# Side-chain edits to an antibody Fv modelled against WhiB

An arginine near the N terminus of the transcriptional regulator WhiB marked the binding site, where it met acidic side chains from the light chain of the starting antibody Fv. Beside it, the heavy chain covered a largely aromatic patch.

Target sequence: MEGWRASAACRNVDPDLFFPVGNGAPALIQAEEAKEICLRCPVREACLDWAMDDARQVTGVWGGLREDERRALKRRLKRRAVGSDRSGGAAAGDRSP

Starting design: VH: EVQLVESGAEVKKPGSSVKVSCMASGGSFSRSVISWVRQAPGQGLEWMGGINILPGYINYAQKFQGRVTITADASTSTVYMELSSLRSEDTAVYYCARKPHIYDFLGSFTNLDVWGQGTTVTVSS VL: QSALTQPASLSGSPGQSITISCSGSSSNIGRYNDVSWYQQHPGKAPKLIIYDVSKRPSGVSDRLSGSKSGTTASLTISGLQAEDEADYYCSSEDDSDTAVFGGGTKLTVL

This is the structural model for those sequences.
Amino acid sequence: MEGWRASAACRNVDPDLFFPVGNGAPALIQAEEAKEICLRCPVREACLDWAMDDARQVTGVWGGLREDERRALKRRLKRRAVGSDRSGGAAAGDRSP
Amino acid sequence: EVQLVESGAEVKKPGSSVKVSCMASGGSFSRSVISWVRQAPGQGLEWMGGINILPGYINYAQKFQGRVTITADASTSTVYMELSSLRSEDTAVYYCARKPHIYDFLGSFTNLDVWGQGTTVTVSS
Amino acid sequence: QSALTQPASLSGSPGQSITISCSGSSSNIGRYNDVSWYQQHPGKAPKLIIYDVSKRPSGVSDRLSGSKSGTTASLTISGLQAEDEADYYCSSEDDSDTAVFGGGTKLTVL
């Protein structure tokens, strides 16, 4: 079984496409173009899982999500985990991220 | 034409640190993947770690985790490798090596097509 | 200690073909196709001669070819010449998102 990077749809695409600069409309349009390639990628889920690892903070579009979208998703998943700990008897006042 | 120029040779005492620089010229620095590979006298090549500059991703070989730090300075197109808590077995030639992103920006730290000439680091009492 | 195993030395006569093996595992060569080979002459930095298992950089002789089968990569040098006498290293990506190297093979042309 090949590693996920070898099968990625973006291997023959200009890498700059996946690393838009700024937050204006040109950057968002570029990000949407990059996402279209990711949506057709046979290893999109593996790519996204790689970029979502808590030990990793990478820029750019990975697995169909922008950096800000991955950051928001990480925060949402962390809030659910903290809420579970709290309902399971977590100490009051712990506000660790 | 891509070139990598490393800093000069170093003589260090055990327990100290060394910081080797690798200045890139030619091509796009932001699209570079830089590995650090060392070679002890009479021994083989050993990958220490690398940086994929565009995503800002850094990884290290497990053997060096905790002792090696790789950083980059885009304003000078330079990557640094700092190795701490030096021991005599750290005596080696330290190479930086580059894979331009234009070949495979999702690729790993292999396929190193441009090499610096190496920096000799000698650790002795 | 190397994650990839190469014979320590090999020799061949001018004009012969020789193959250098690079044995890994399912966590490196068996899974990844970014296997590379490097040639190193004494006192010089390594030179990339094969990338992505079998591709040659510009300027590398077509006498050099690479392949892999299962968990073993191979470098074949046909028509051996004196300048082929060097140390040869294989390298691969692994599951830890690192690069691993073979221990090296000293090739002697007799």

All structures and binding outcomes described here were computed, not measured. Binder residues carry the prefix H: (heavy) or L: (light), and target residues carry none. Numbering is sequential along each chain and follows no antibody scheme. Each candidate was made from, and compared with, the best design so far, called the baseline.

## 1. H:p.Asp104Glu

This edit lengthened H:Asp104 in CDR-H3, which formed a salt bridge with Arg11. With glutamate there, predicted binding weakened sharply, and the baseline was kept. The candidate could not be placed reliably on the target. Since the charge was conserved, the site probably depended on the reach of the acid.

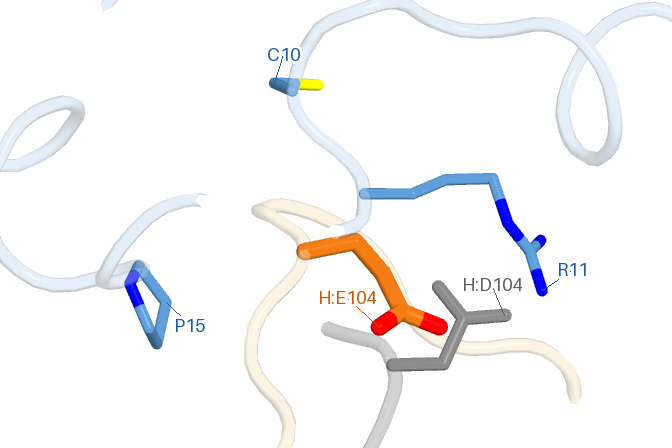
H:p.Asp104Glu is shown with the old side chain in gray, the new one in orange, and target Cys10, Arg11 and Pro15 in blue. Dashes in these pictures mark polar contacts in a single prediction; a bond that most other predictions lack is treated as absent in the text.

## 2. H:p.Phe105Thr and L:p.Arg31Tyr

H:Phe105 in CDR-H3 lay against Cys10, Pro15, Phe18 and Phe19, while L:Arg31 in CDR-L1 touched Glu2 and Gly3, with a backbone hydrogen bond to the latter. The two edits greatly weakened modelled binding and were discarded. No dependable complex emerged. Removing a ring from a hydrophobic pocket was a plausible cause, although neither edit was tested alone.

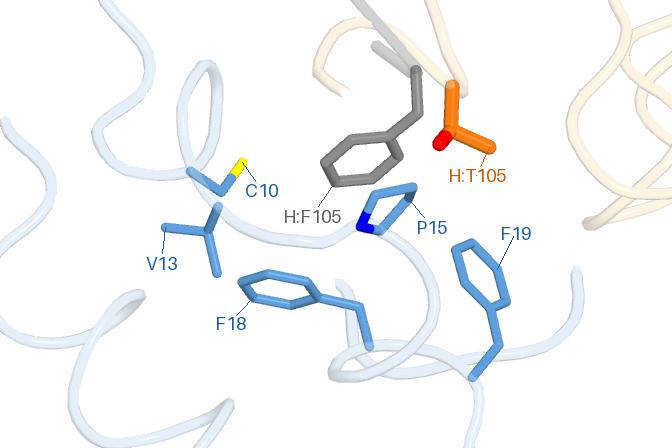
H:p.Phe105Thr is shown with target Cys10, Pro15, Phe18 and Phe19.

## 3. H:p.Leu54Val

H:Leu54 in CDR-H2 rested on Pro15 and Phe19 and made a backbone hydrogen bond to Thr59. What valine did was reduce predicted binding severely, so leucine stayed. The binding geometry became uncertain, perhaps because the shorter, β-branched side chain could not reach the same surface.

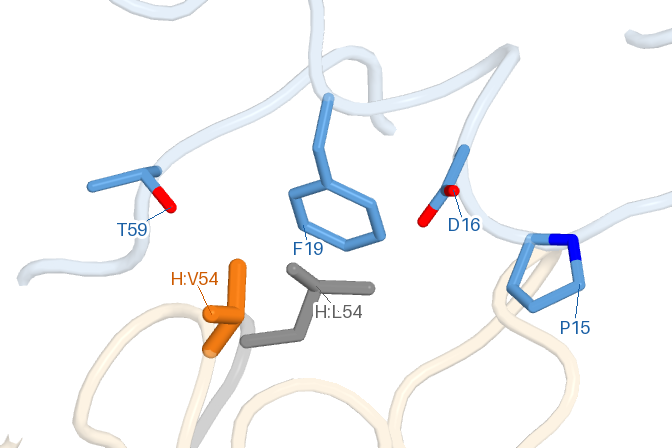
H:p.Leu54Val is shown beside target Pro15, Phe19 and Thr59.

## 4. L:p.Asp97Glu

L:Asp97 in CDR-L3 formed a salt bridge with Arg5 and a hydrogen bond with Trp50. With glutamate, predicted binding improved, and the candidate became the baseline.

L:Glu97 kept both interactions and also packed against both partners, suggesting that its extra methylene added useful surface. Elsewhere, L:Arg31 and L:Tyr32 reached Ala6, and L:Asp34 paired with Arg11. H:Tyr57 lost contact with Val58, while L:Arg31 lost its Glu2 contact and its hydrogen bond to Gly3.

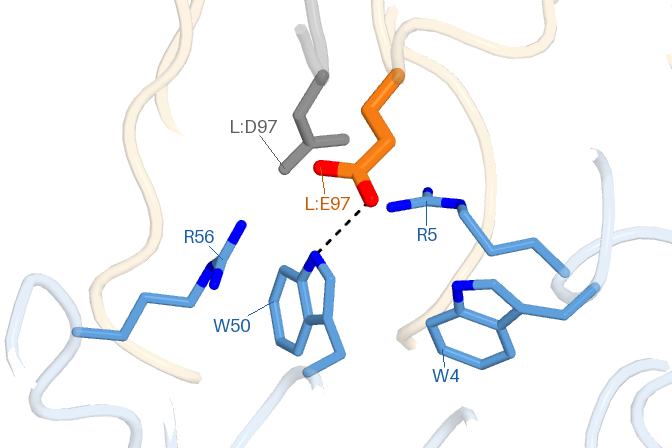
L:p.Asp97Glu is shown with target Trp4, Arg5, Trp50 and Arg56.

## 5. H:p.Pro55Leu and L:p.Asp95His

H:Pro55 in CDR-H2 sat against Phe19 and Trp62 and shared a backbone hydrogen bond with Thr59. L:Asp95 in CDR-L3 lay near the similarly charged Glu2. Editing both weakened computed binding substantially, and the baseline stood. No clear binding mode was found. Losing the rigidity of proline may have outweighed any relief of charge repulsion, but the effects were not separated.

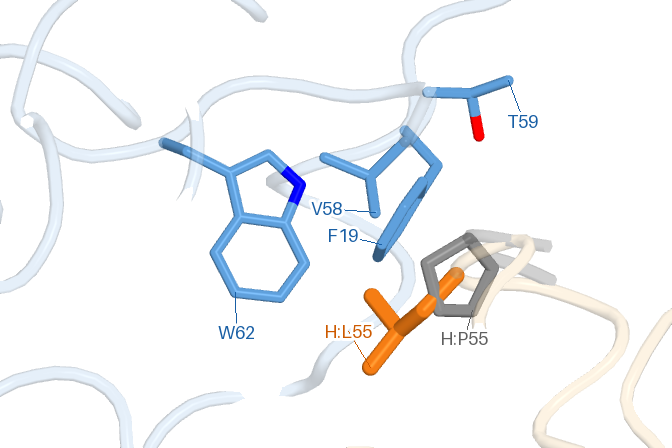
H:p.Pro55Leu is shown near target Phe19, Thr59 and Trp62.

## 6. H:p.Ile102Val and L:p.Glu97Asp

This candidate shortened H:Ile102 in CDR-H3, which touched Pro15, and L:Glu97, which engaged Arg5 and Trp50. The effect was to reduce predicted binding, and neither edit was kept. H:Val102 had no consistent partner, while L:Asp97 retained its polar interactions but lost its packing. Either loss of nonpolar contact could have contributed.

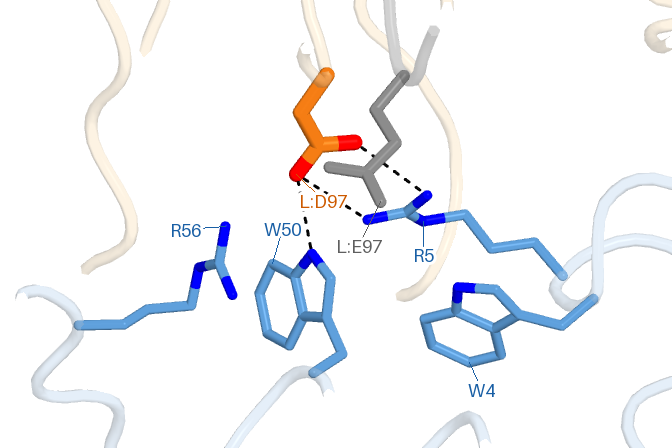
L:p.Glu97Asp is shown with target Trp4, Arg5, Trp50 and Arg56.

## 7. H:p.Leu106Gly and L:p.Asp95Ser

H:Leu106 in CDR-H3 nestled among Trp4, Cys10 and Trp62, with a backbone hydrogen bond to Arg5, and L:Asp95 remained near Glu2. With glycine and serine in their places, predicted binding fell steeply, and the candidate was dropped. Its position on the target was unresolved. Glycine would be expected to leave a cavity and loosen the loop, though the serine may also have mattered.

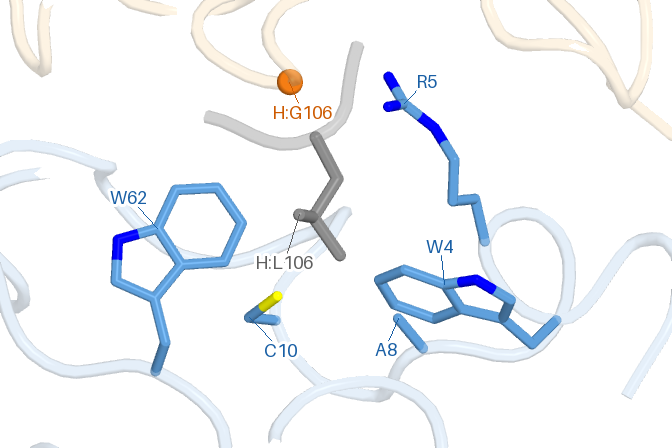
H:p.Leu106Gly is shown among target Trp4, Arg5, Cys10 and Trp62.

## 8. H:p.His101Phe

H:His101 in CDR-H3 made no persistent contact with the target. Phenylalanine at this position greatly weakened modelled binding, leaving the baseline unchanged. The model gave no trustworthy arrangement of the complex, and the earlier contacts did not explain the loss.

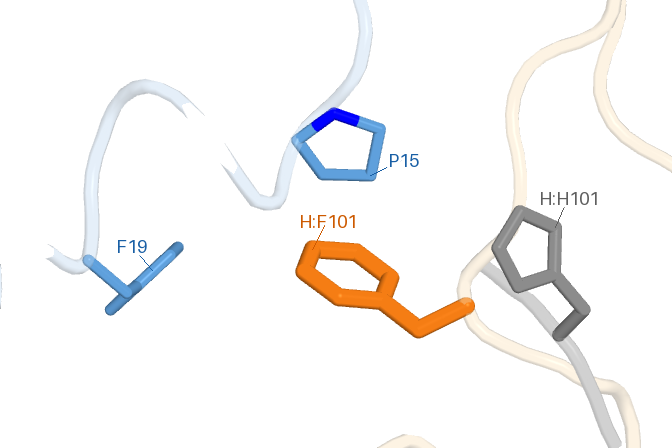
H:p.His101Phe is shown near target Pro15 and Phe19.

## 9. H:p.Pro55Ile and H:p.Phe105Gln

H:Pro55 and H:Phe105 both touched Phe19 and Trp62, and the phenylalanine also covered Cys10, Pro15 and Phe18. What the paired edits did was cut predicted binding sharply, so both were rejected. No well-defined interface remained. A polar amide in the hydrophobic pocket, an altered CDR-H2 backbone, or both could have been responsible.

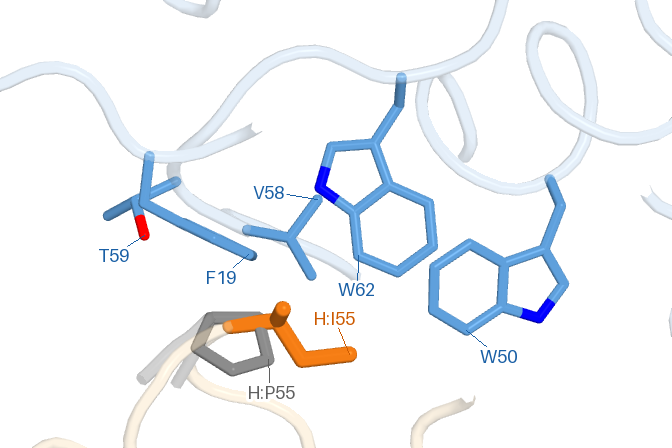
H:p.Pro55Ile is shown with target Phe19, Trp50, Thr59 and Trp62.

## 10. H:p.Gly107Pro

H:Gly107 in CDR-H3 only grazed Arg5 and Arg11. With proline, predicted binding weakened, and the baseline was retained. H:Pro107 found no stable target contact, and neighbouring H:Leu106 lost its backbone hydrogen bond to Arg5. In this setting, the ring apparently constrained the loop without supplying a replacement interaction.

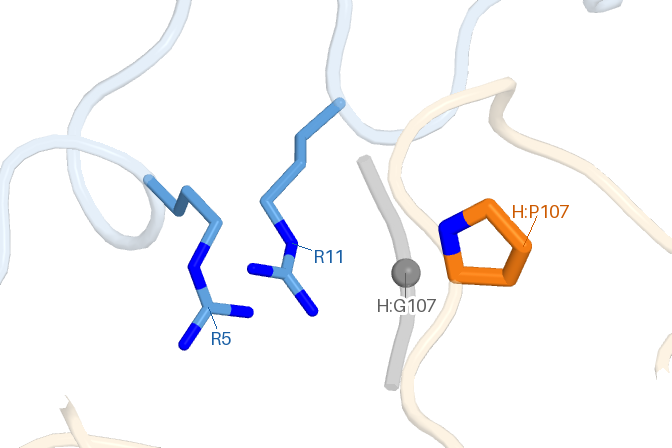
H:p.Gly107Pro is shown beside target Arg5 and Arg11.

## 11. H:p.Gly107Pro and L:p.Asp34His

The same replacement of the lightly engaged H:Gly107 was combined with an edit to L:Asp34 in CDR-L1, a salt-bridge partner of Arg11. Together the edits strengthened predicted binding, and both entered the baseline.

H:Pro107 now lay against Arg5, Trp50 and Trp62 and made a backbone hydrogen bond to Arg5, replacing the one from H:Leu106. L:His34 only brushed Arg11, but H:Leu106 gained contact with Arg11 and L:Tyr32 with Arg5. Comparison with candidate 10 suggested that histidine allowed the proline-containing loop to seat differently. Whether histidine would have helped alone was not tested.

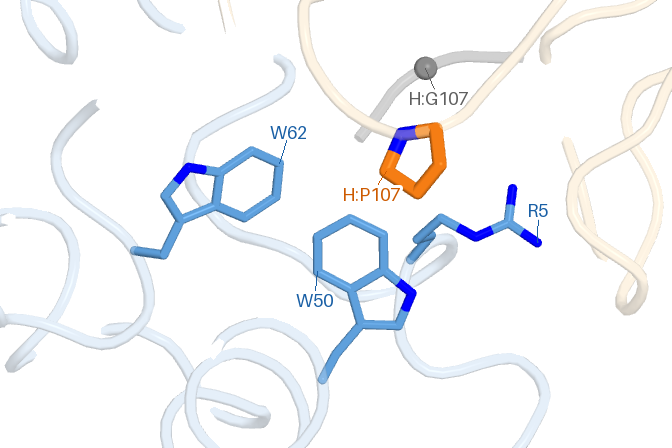
H:p.Gly107Pro is shown with target Arg5, Trp50 and Trp62.

## 12. L:p.Glu97Asp

In this baseline, L:Glu97 leaned on Arg5 and Trp50 and hydrogen-bonded to the latter. The effect of shortening it was a large reduction in predicted binding, so glutamate stayed. L:Asp97 touched Arg5 and formed a salt bridge with it, but lost Trp50, while H:Pro107 lost its hold on Arg5. Charge pairing thus seemed insufficient without the length to pack against both residues.

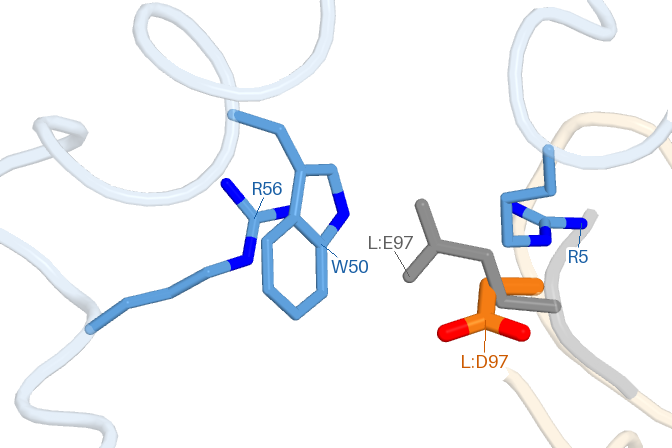
L:p.Glu97Asp is shown near target Arg5, Trp50 and Arg56.

## 13. H:p.Gly56Ser

H:Gly56 in CDR-H2 had no lasting target contact but lay between the interface residues H:Pro55 and H:Tyr57. With serine, computed binding weakened greatly, and the edit was discarded. The complex was too uncertain to assign contacts. One possibility was that this turn required backbone angles most accessible to glycine.

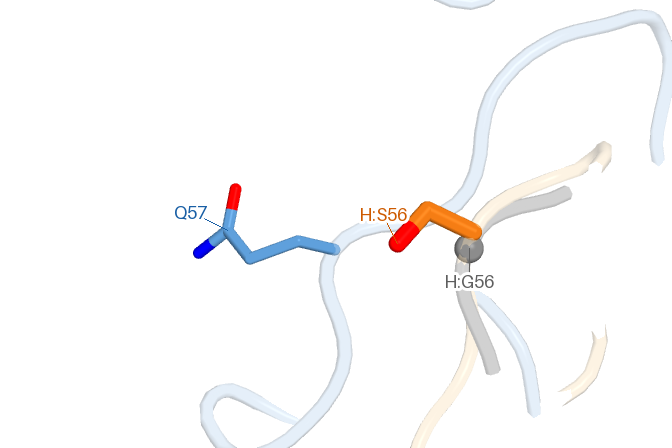
H:p.Gly56Ser is shown beside target Gln57.

## 14. H:p.Leu106Ile and L:p.Asp95Tyr

H:Leu106 by now touched Trp4, Arg5, Cys10, Arg11 and Trp62, and L:Asp95 still neighboured Glu2. These two edits severely weakened predicted binding and were not carried forward. The Fv had no convincing placement. Isoleucine preserves hydrophobicity but branches closer to the backbone, so shape may have mattered, as may the bulk of the tyrosine.

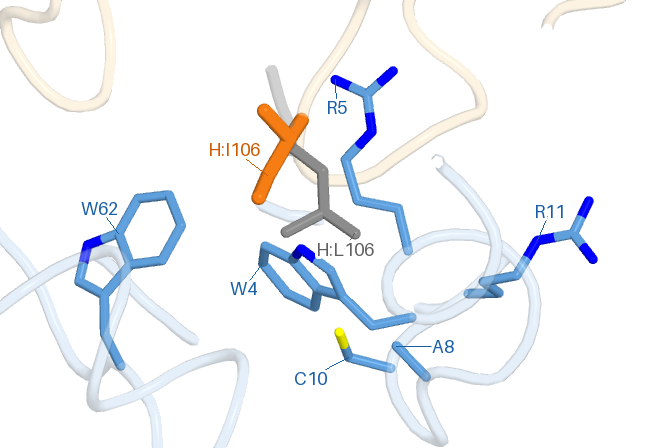
H:p.Leu106Ile is shown among target Trp4, Arg5, Cys10, Arg11 and Trp62.

## 15. H:p.Ser108Asn

H:Ser108 in CDR-H3 made marginal contact with Arg11. What asparagine did was boost predicted binding, and it joined the baseline. H:Asn108 itself remained at the fringe of Arg11. However, L:His34 settled against that arginine and L:Glu97 regained its salt bridge with Arg5, while L:Glu93 lost packing against Arg5. The benefit therefore appeared to be indirect.

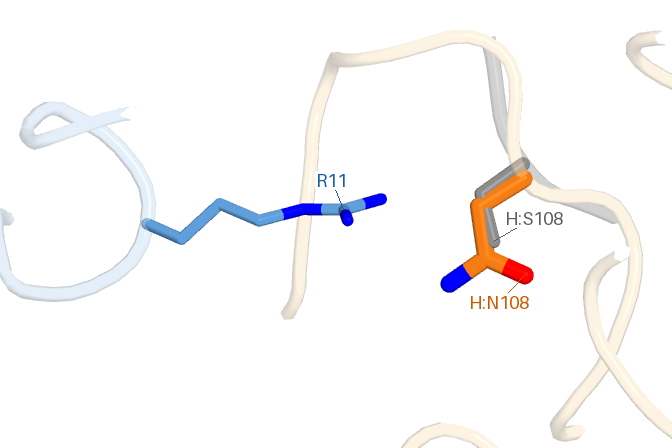
H:p.Ser108Asn is shown next to target Arg11.

## 16. H:p.Tyr103Leu and H:p.Leu106Glu

H:Tyr103 in CDR-H3 skimmed Pro15, whereas H:Leu106 filled the site around Trp4, Cys10 and Trp62. With both edits, modelled binding dropped steeply, and the baseline held. No reliable orientation was obtained. Burying a carboxylate there was probably costly despite the nearby arginines, although a role for the lost tyrosine could not be excluded.

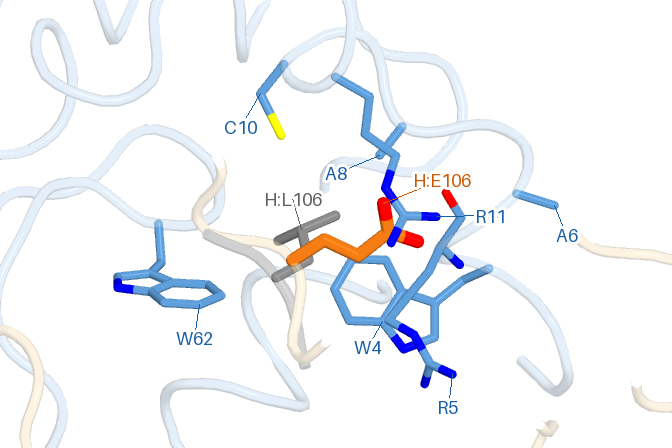
H:p.Leu106Glu is shown with target Trp4, Arg5, Cys10, Arg11 and Trp62.

## 17. H:p.His101Phe and H:p.Ile102Lys

H:His101 had by this stage come to rest on Pro15 and Phe19, while H:Ile102 scarcely reached Pro15. The adjacent CDR-H3 edits strengthened predicted binding, and both were adopted.

H:Phe101 kept the partners of the histidine, and H:Lys102 stayed peripheral. The same phenylalanine had been unfavourable in candidate 8, when position 101 was not engaged, so a more hydrophobic ring may have helped only once it faced the patch. Alternatively, lysine may have complemented the acidic Asp14 and Asp16, although no salt bridge appeared. The contacts did not distinguish these explanations.

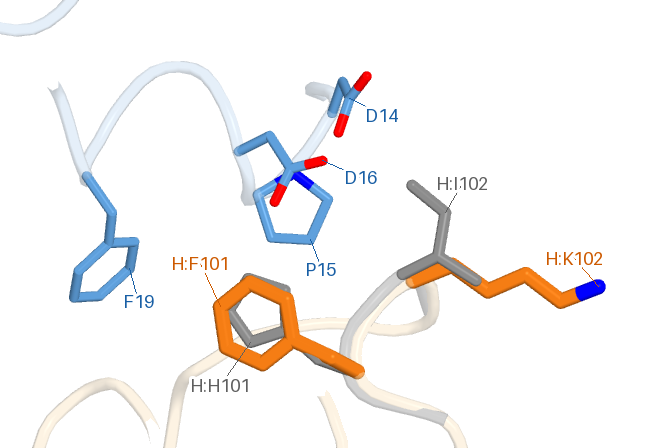
H:p.His101Phe and H:p.Ile102Lys are shown with target Asp14, Pro15, Asp16 and Phe19.

## Final design and target preferences

Candidate 17 was the best overall, with far better predicted binding than the starting design and a well-defined modelled interface. It carried H:p.His101Phe, H:p.Ile102Lys, H:p.Gly107Pro, H:p.Ser108Asn, L:p.Asp34His and L:p.Asp97Glu.

Final design: VH: EVQLVESGAEVKKPGSSVKVSCMASGGSFSRSVISWVRQAPGQGLEWMGGINILPGYINYAQKFQGRVTITADASTSTVYMELSSLRSEDTAVYYCARKPFKYDFLPNFTNLDVWGQGTTVTVSS VL: QSALTQPASLSGSPGQSITISCSGSSSNIGRYNHVSWYQQHPGKAPKLIIYDVSKRPSGVSDRLSGSKSGTTASLTISGLQAEDEADYYCSSEDDSETAVFGGGTKLTVL

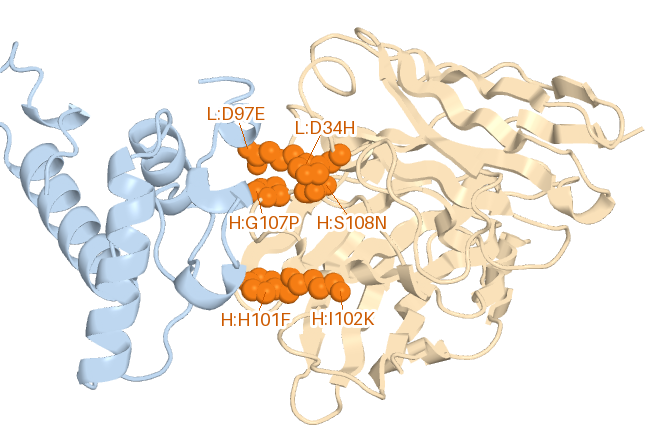
The whole final complex is shown with the target in pale blue, the binder in pale orange, and side chains that differ from the start as orange spheres.

The predictions favoured close hydrophobic cover of the target's nonpolar surface: an aromatic ring at H:105 against Pro15, Phe18 and Phe19, leucine at H:106 among Trp4, Cys10 and Trp62, and H:Leu54 and H:Pro55 over Phe19, with their backbone bonded to Thr59. At the arginines, they favoured acids of specific length, namely aspartate at H:104 for Arg11 and glutamate at L:97 to span Arg5 and Trp50. Asparagine was preferred to serine at H:108. Other gains depended on context, since H:Pro107 helped only alongside L:His34, and H:Phe101 was favoured only in the later baseline together with H:Lys102.

The predictions argued against exchanging the two acid lengths, shortening H:Leu54 or giving H:Gly56 a side chain. Every candidate that replaced H:Pro55, H:Phe105 or H:Leu106 also fared far worse, although each carried a second edit. The safest course suggested by the models was to preserve that hydrophobic core and vary the residues around it.